# Side-chain swaps in a minibinder against an Immunity protein 35 domain-containing protein

The target is an Immunity protein 35 domain-containing protein from Actinomycetota.

Target sequence: MRSAPPTWKLEGFLDCLDAWAESESPDDDLRLVVTAWVLTRYEDPYQGVRREGGHPNLWYGVVPYSGDGAASVVVCGYWIEESTRTVRCDSFAKLTLAG

Starting binder: DEEEEEEEEEDEEEREEMRLEYLEIAAEGAAAMGFSEEEVEKLYKLFKNGSPPALRYFAVKIRALASFDDDDFDDDDEFYEILREILRLLLA

None of these binders has been made or tested, and every structure and binding effect is a prediction.

1. What does p.Glu4Asp/p.Ile82Met do to the starting binder? Prediction: the modelled interaction gets much stronger. Binder Ile82 rests on target Leu10, whereas the longer, flexible Met82 reaches target Leu14, Leu39 and Tyr42. Binder Glu78 and Leu83 also gain packing. Position 4 makes no lasting contact, so methionine is the likelier cause, though neither swap is tried alone. Both carry forward, making this mutant the reference.

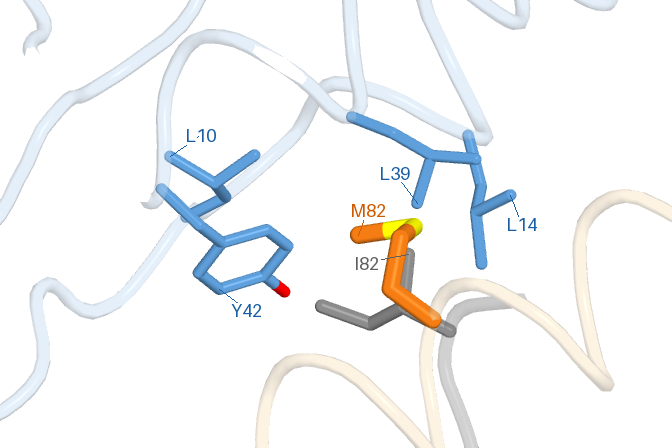
The p.Ile82Met swap, with the old side chain gray, the new one orange, and target Leu10, Leu14, Leu39 and Tyr42 blue. In every panel, a dashed line is a polar contact in that particular model; the discussion ignores those that don't recur across predictions.

2. How does p.Pro53Thr/p.Leu83Trp compare with the reference? Prediction: it is a far poorer predicted binder, with no reliable docked arrangement. In the reference, binder Pro53 grazes target Tyr65 and binder Leu83 leans on target Leu39. Tryptophan may be too bulky there, or replacing proline may disturb the binder's third helix.

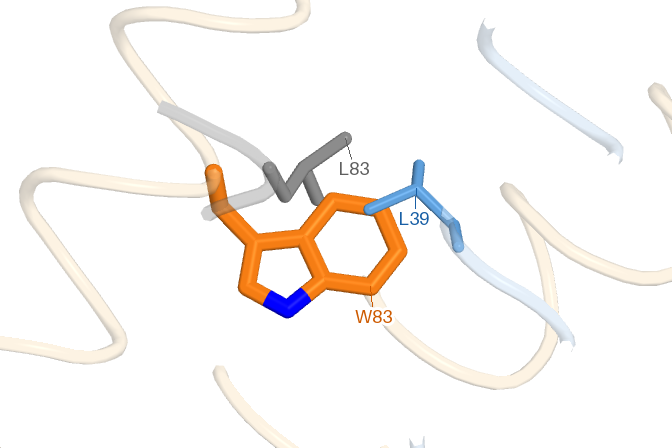
The p.Leu83Trp swap beside target Leu39.

3. What happens with p.Leu89Ile/p.Leu90Ala? Prediction: the modelled interaction gets much weaker, and the binder's placement becomes uncertain. At the end of its fourth helix, Leu89 normally covers target Leu17, while binder Leu90 meets target Arg31 and Leu32. Reshaping one leucine and shortening the other probably loosens this packing.

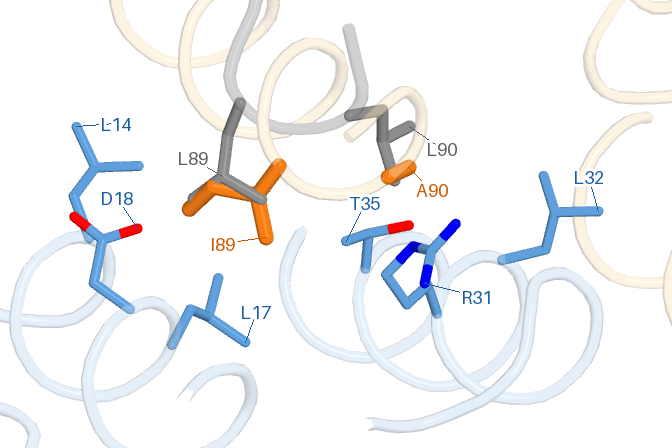
The p.Leu89Ile/p.Leu90Ala swaps near target Leu17, Arg31 and Leu32.

4. How does p.Leu46Phe/p.Phe79Ala fare? Prediction: the pair is predicted to be very damaging. Binder position 46, in the second helix, keeps target Asp28 but loses Leu32. Binder position 79 keeps target Tyr42 but loses Leu39. Each swap gives up a hydrophobic contact, so either could be responsible.

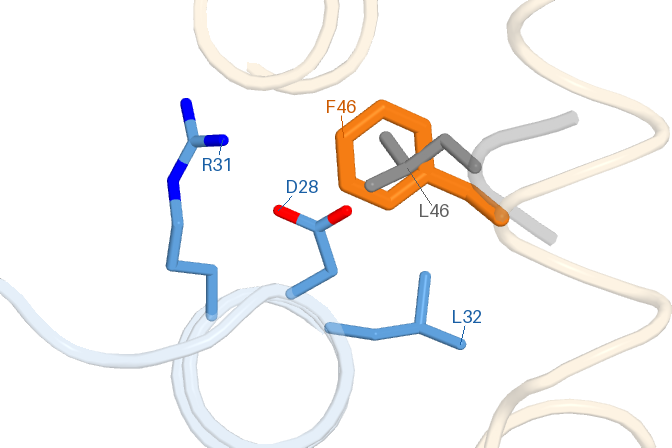
The p.Leu46Phe swap with target Asp28, Arg31 and Leu32.

5. What follows from p.Gly50Gln/p.Met82Gln? Prediction: this mutant is a much poorer predicted binder and cannot be placed reliably. Glutamine is about as long as methionine, but its polar tip seems ill suited to target Leu14, Leu39 and Tyr42. Binder Gly50, in a loop skimming target Asp29 and Leu32, may also lack room for a side chain.

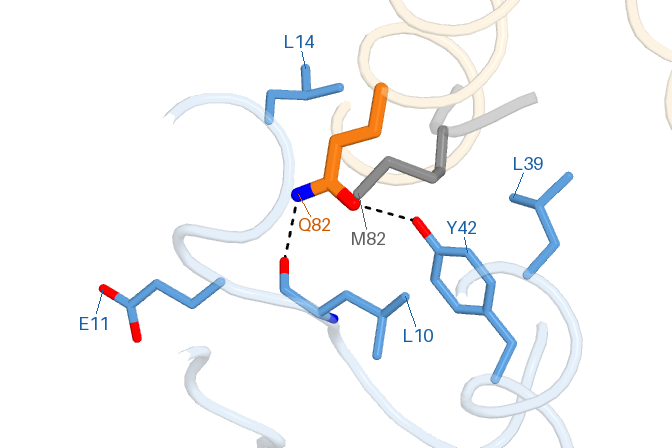
The p.Met82Gln swap among target Leu14, Leu39 and Tyr42.

6. What is the effect of p.Glu78Tyr/p.Leu90Gln? Prediction: the modelled interaction gets far weaker, leaving no dependable complex. In the reference, binder Glu78 lies against target Tyr42 and binder Leu90 against target Arg31 and Leu32, each with a backbone hydrogen bond. Polar glutamine may replace leucine's packing poorly, though the tyrosine could share the blame.

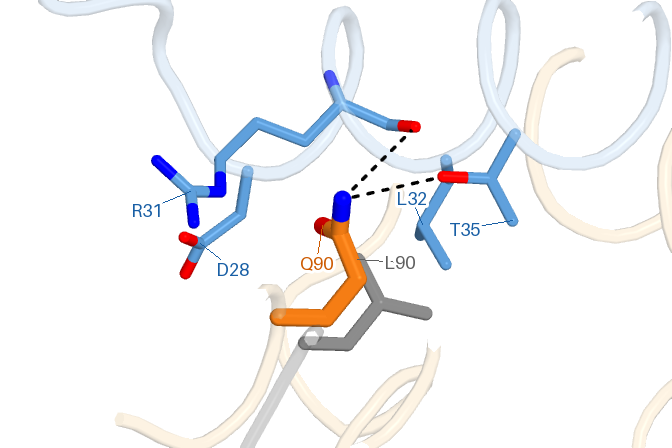
The p.Leu90Gln swap near target Asp28, Arg31, Leu32 and Thr35.

7. Where does p.Gly50Val/p.Met82Ile lead? Prediction: it is predicted to be severely damaging, and no clear binding position emerges. Isoleucine presumably gives up methionine's reach to target Leu14, Leu39 and Tyr42. Yet the starting binder docks with Ile82, which casts suspicion on valine, a branched residue that permits fewer loop conformations than glycine.

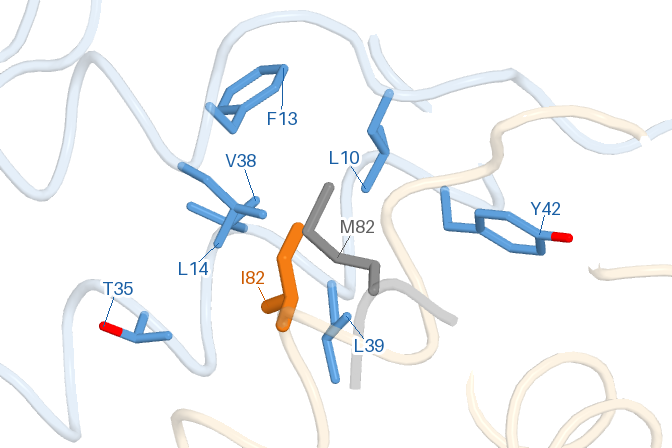
The p.Met82Ile swap with target Leu10, Leu14, Leu39 and Tyr42.

8. What about p.Phe79Gln/p.Ile86Met? Prediction: the result is a poorer predicted binder. Binder Met86 keeps isoleucine's contacts with target Thr35 and Leu39 and adds Leu14, Leu17 and Val38. However, binder positions 79 and 82 both lose target Leu39, binder Leu46 loses target Leu32, and binder Ser51 drops a hydrogen bond to target Asp29. The wider reach apparently fails to repay those losses.

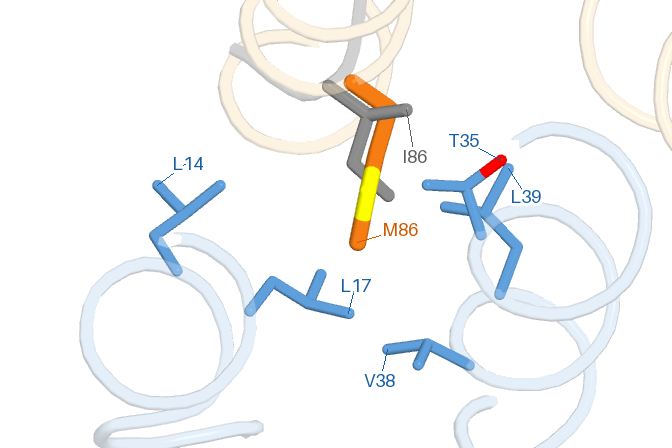
The p.Ile86Met swap among target Leu14, Leu17, Thr35, Val38 and Leu39.

9. How does the binder respond to p.Phe68Leu/p.Asp72Asn? Prediction: the pair is predicted to be advantageous. Both positions lie in a binder loop with no lasting target contact before or after. The swaps remove an aromatic ring and a negative charge, and binder Leu90 loses its packing against target Leu32, so the contacts do not explain the gain. Both swaps join the reference.

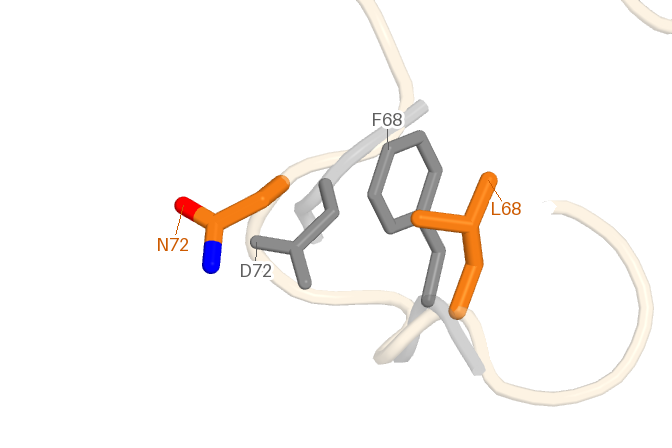
The p.Phe68Leu/p.Asp72Asn swaps, with no target residue near enough to draw.

10. What does p.Gly50Arg/p.Asp69Ile do to the updated reference? Prediction: the modelled interaction gets much weaker, with no trustworthy docking. Binder Asp69 has no stable target partner, while binder Gly50 brushes target Asp29 and Leu32. Arginine could in principle pair with that aspartate, but its bulk may distort the loop.

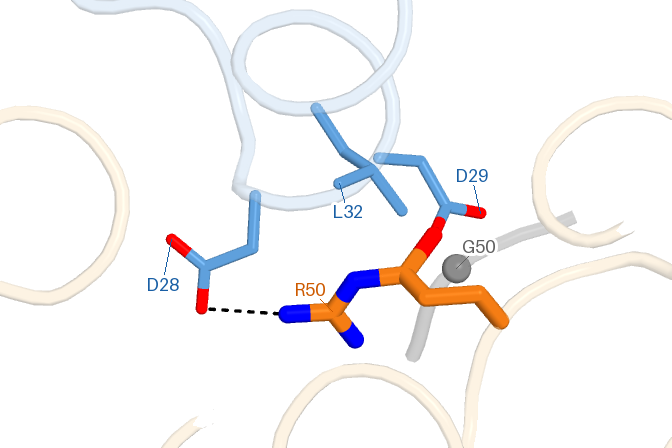
The p.Gly50Arg swap beside target Asp28, Asp29 and Leu32.

11. How does p.Phe58Trp/p.Glu78Met turn out? Prediction: it is a far poorer predicted binder. In the binder's third helix, Trp58 retains phenylalanine's packing against target Leu32, Thr35, Ala36 and Leu39 and adds a hydrogen bond to the Leu32 backbone. Binder Met78 adds target Lys9. But binder Asn49 loses target Asp28, and binder Met82 loses target Leu39, suggesting that the new side chains unsettle the surrounding fit.

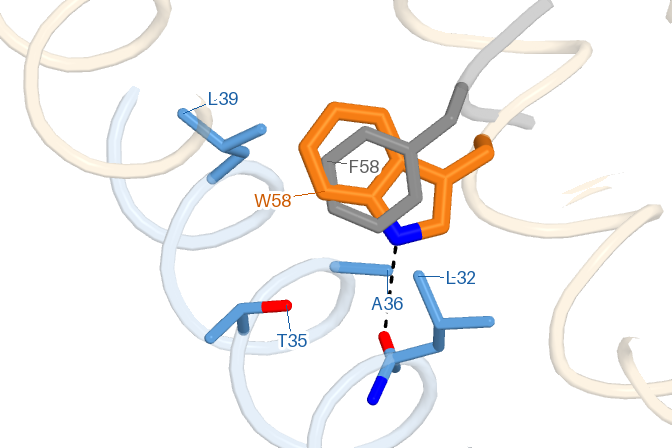
The p.Phe58Trp swap against target Leu32, Thr35, Ala36 and Leu39.

12. What comes of p.Pro53Gln/p.Leu83Phe? Prediction: the modelled interaction gets weaker. Binder Gln53 only skims target Tyr65, and binder Phe83 meets target Leu39 just as leucine does, so the ring finds no new partner. Binder Asn49 loses packing against target Asp28, while binder Leu90 regains target Leu32. These small shifts offer no clear explanation.

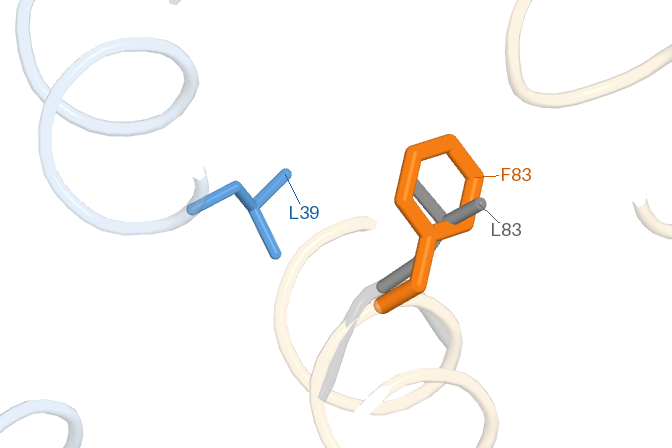
The p.Leu83Phe swap next to target Leu39.

13. What changes with p.Tyr57Gln/p.Leu90Ile? Prediction: the swaps are predicted to be highly damaging, leaving the binder without a convincing position. In the reference, binder Tyr57 spreads over target Ala36, Leu39 and Thr40, a surface glutamine probably covers poorly. Isoleucine, branching nearer the backbone, may also upset binder position 90's contact with target Arg31.

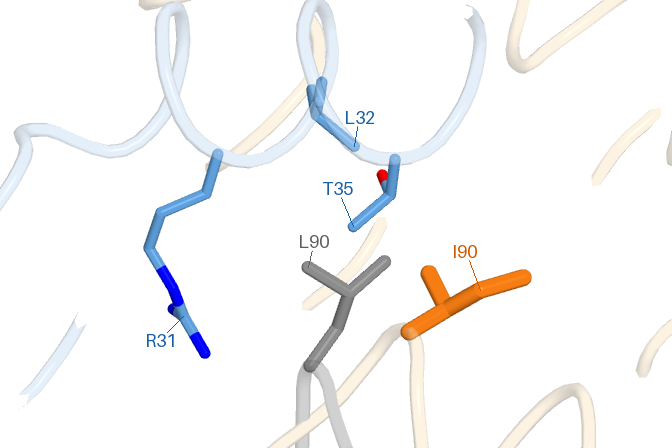
The p.Leu90Ile swap, superimposed on the reference, with target Arg31, Leu32 and Thr35.

14. How does p.Met82Asn/p.Leu83Phe perform? Prediction: this is a much poorer predicted binder, and its docking is unresolved. Mutant 12 still docks with Phe83, so suspicion falls on binder Asn82. Short and polar, it seems unable to replace methionine against target Leu14, Leu39 and Tyr42.

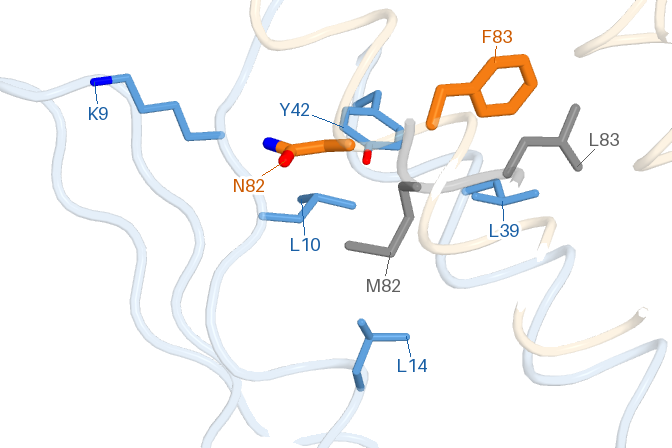
The p.Met82Asn/p.Leu83Phe swaps near target Leu14, Leu39 and Tyr42.

15. What results from p.Leu46Phe/p.Glu85Arg? Prediction: the modelled interaction gets far weaker. As in mutant 4, binder Phe46 keeps target Asp28 but misses Leu32. Binder position 85 still touches target Leu14 despite its reversed charge. Binder Asn49 also loses target Asp28, and binder Leu89 loses target Leu17, so both swaps may disturb their neighbours.

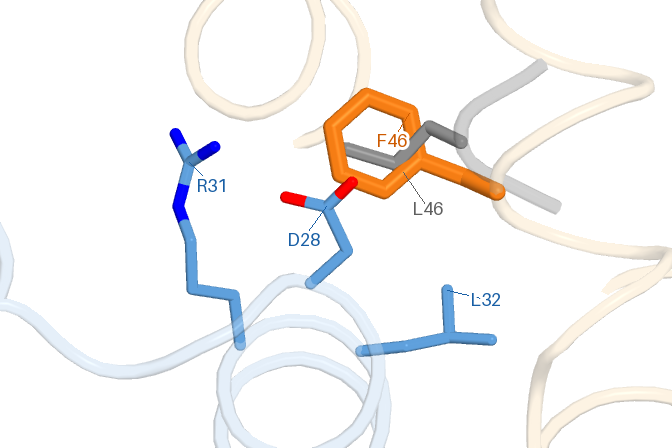
The p.Leu46Phe swap alongside target Asp28, Arg31 and Leu32.

16. What does p.Gly50Arg/p.Leu65Ile bring? Prediction: the combination is predicted to be very damaging, with no credible bound arrangement. Binder Leu65, in the third helix, has no persistent target contact. The likelier problem is again a large side chain in the binder loop that passes target Asp29 and Leu32.

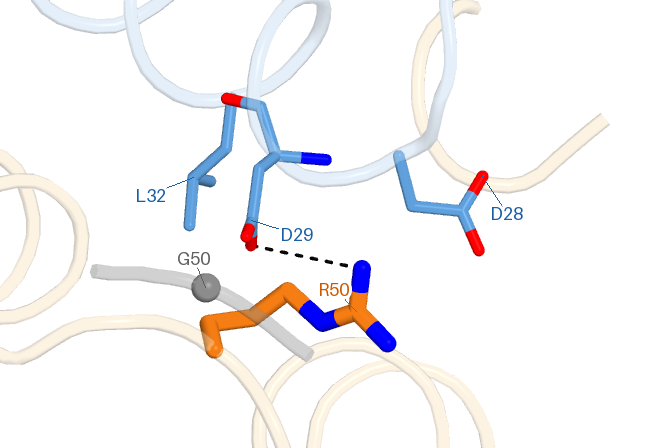
The p.Gly50Arg swap with target Asp28, Asp29 and Leu32.

17. How does p.Tyr44Lys/p.Leu65Ile compare? Prediction: it is a poorer predicted binder. Neither binder position holds a target contact before or after, so any effect is probably indirect, perhaps through the second and third helices where they sit. This mutant does dock with Ile65, which further implicates Arg50 in mutant 16.

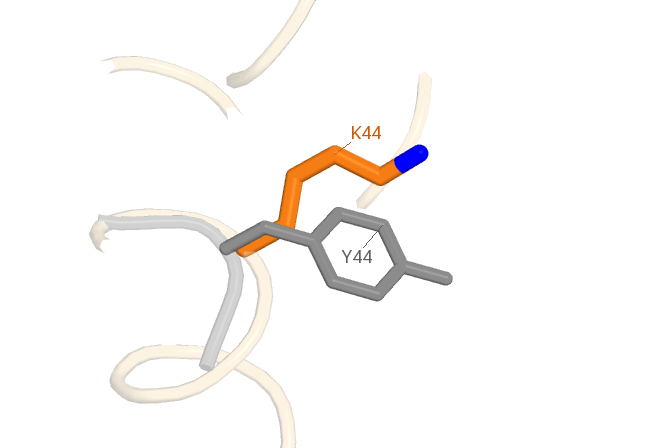
The p.Tyr44Lys swap, with no target residue close enough to show.

The best design overall is mutant 9, which carries p.Glu4Asp/p.Phe68Leu/p.Asp72Asn/p.Ile82Met. It is a far better predicted binder than the starting design, and its interface is modelled with confidence.

Final binder: DEEDEEEEEEDEEEREEMRLEYLEIAAEGAAAMGFSEEEVEKLYKLFKNGSPPALRYFAVKIRALASLDDDNFDDDDEFYEMLREILRLLLA

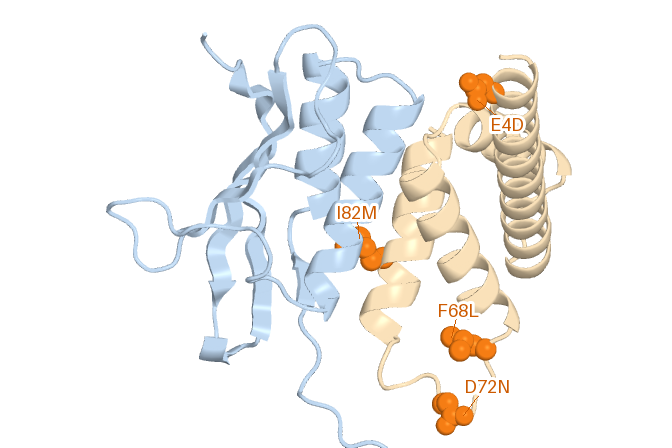
The final complex, with the target pale blue, the binder pale orange and the side chains that differ from the start as orange spheres.

For this target, the predictions favor hydrophobic cover of its helical surface from Leu32 to Tyr42, together with its Leu14 and Leu17. Binder Tyr57, Phe58 and Phe79 supply aromatic rings around target Leu39, while binder Met82, Leu83 and Ile86 add nonaromatic packing. Binder position 82 appears to want a long, flexible, nonpolar side chain.

Elsewhere, the favored design places binder Leu46, Phe47 and Ala54 against target Leu32, binder Leu89 against target Leu17, and binder Leu90 against target Arg31. Binder Asn49 and Ser51 form hydrogen bonds to target Asp28 and Asp29, and the glycine between them seems best kept.

The predictions disfavor polar residues at binder position 82, replacing Gly50 or Leu90, removing the rings at 57 and 79, and enlarging 46, 58 or 83. Because the swaps come in pairs, these preferences remain inferences. Extra contacts at one position are a poor guide when others slip away, particularly those with target Leu39.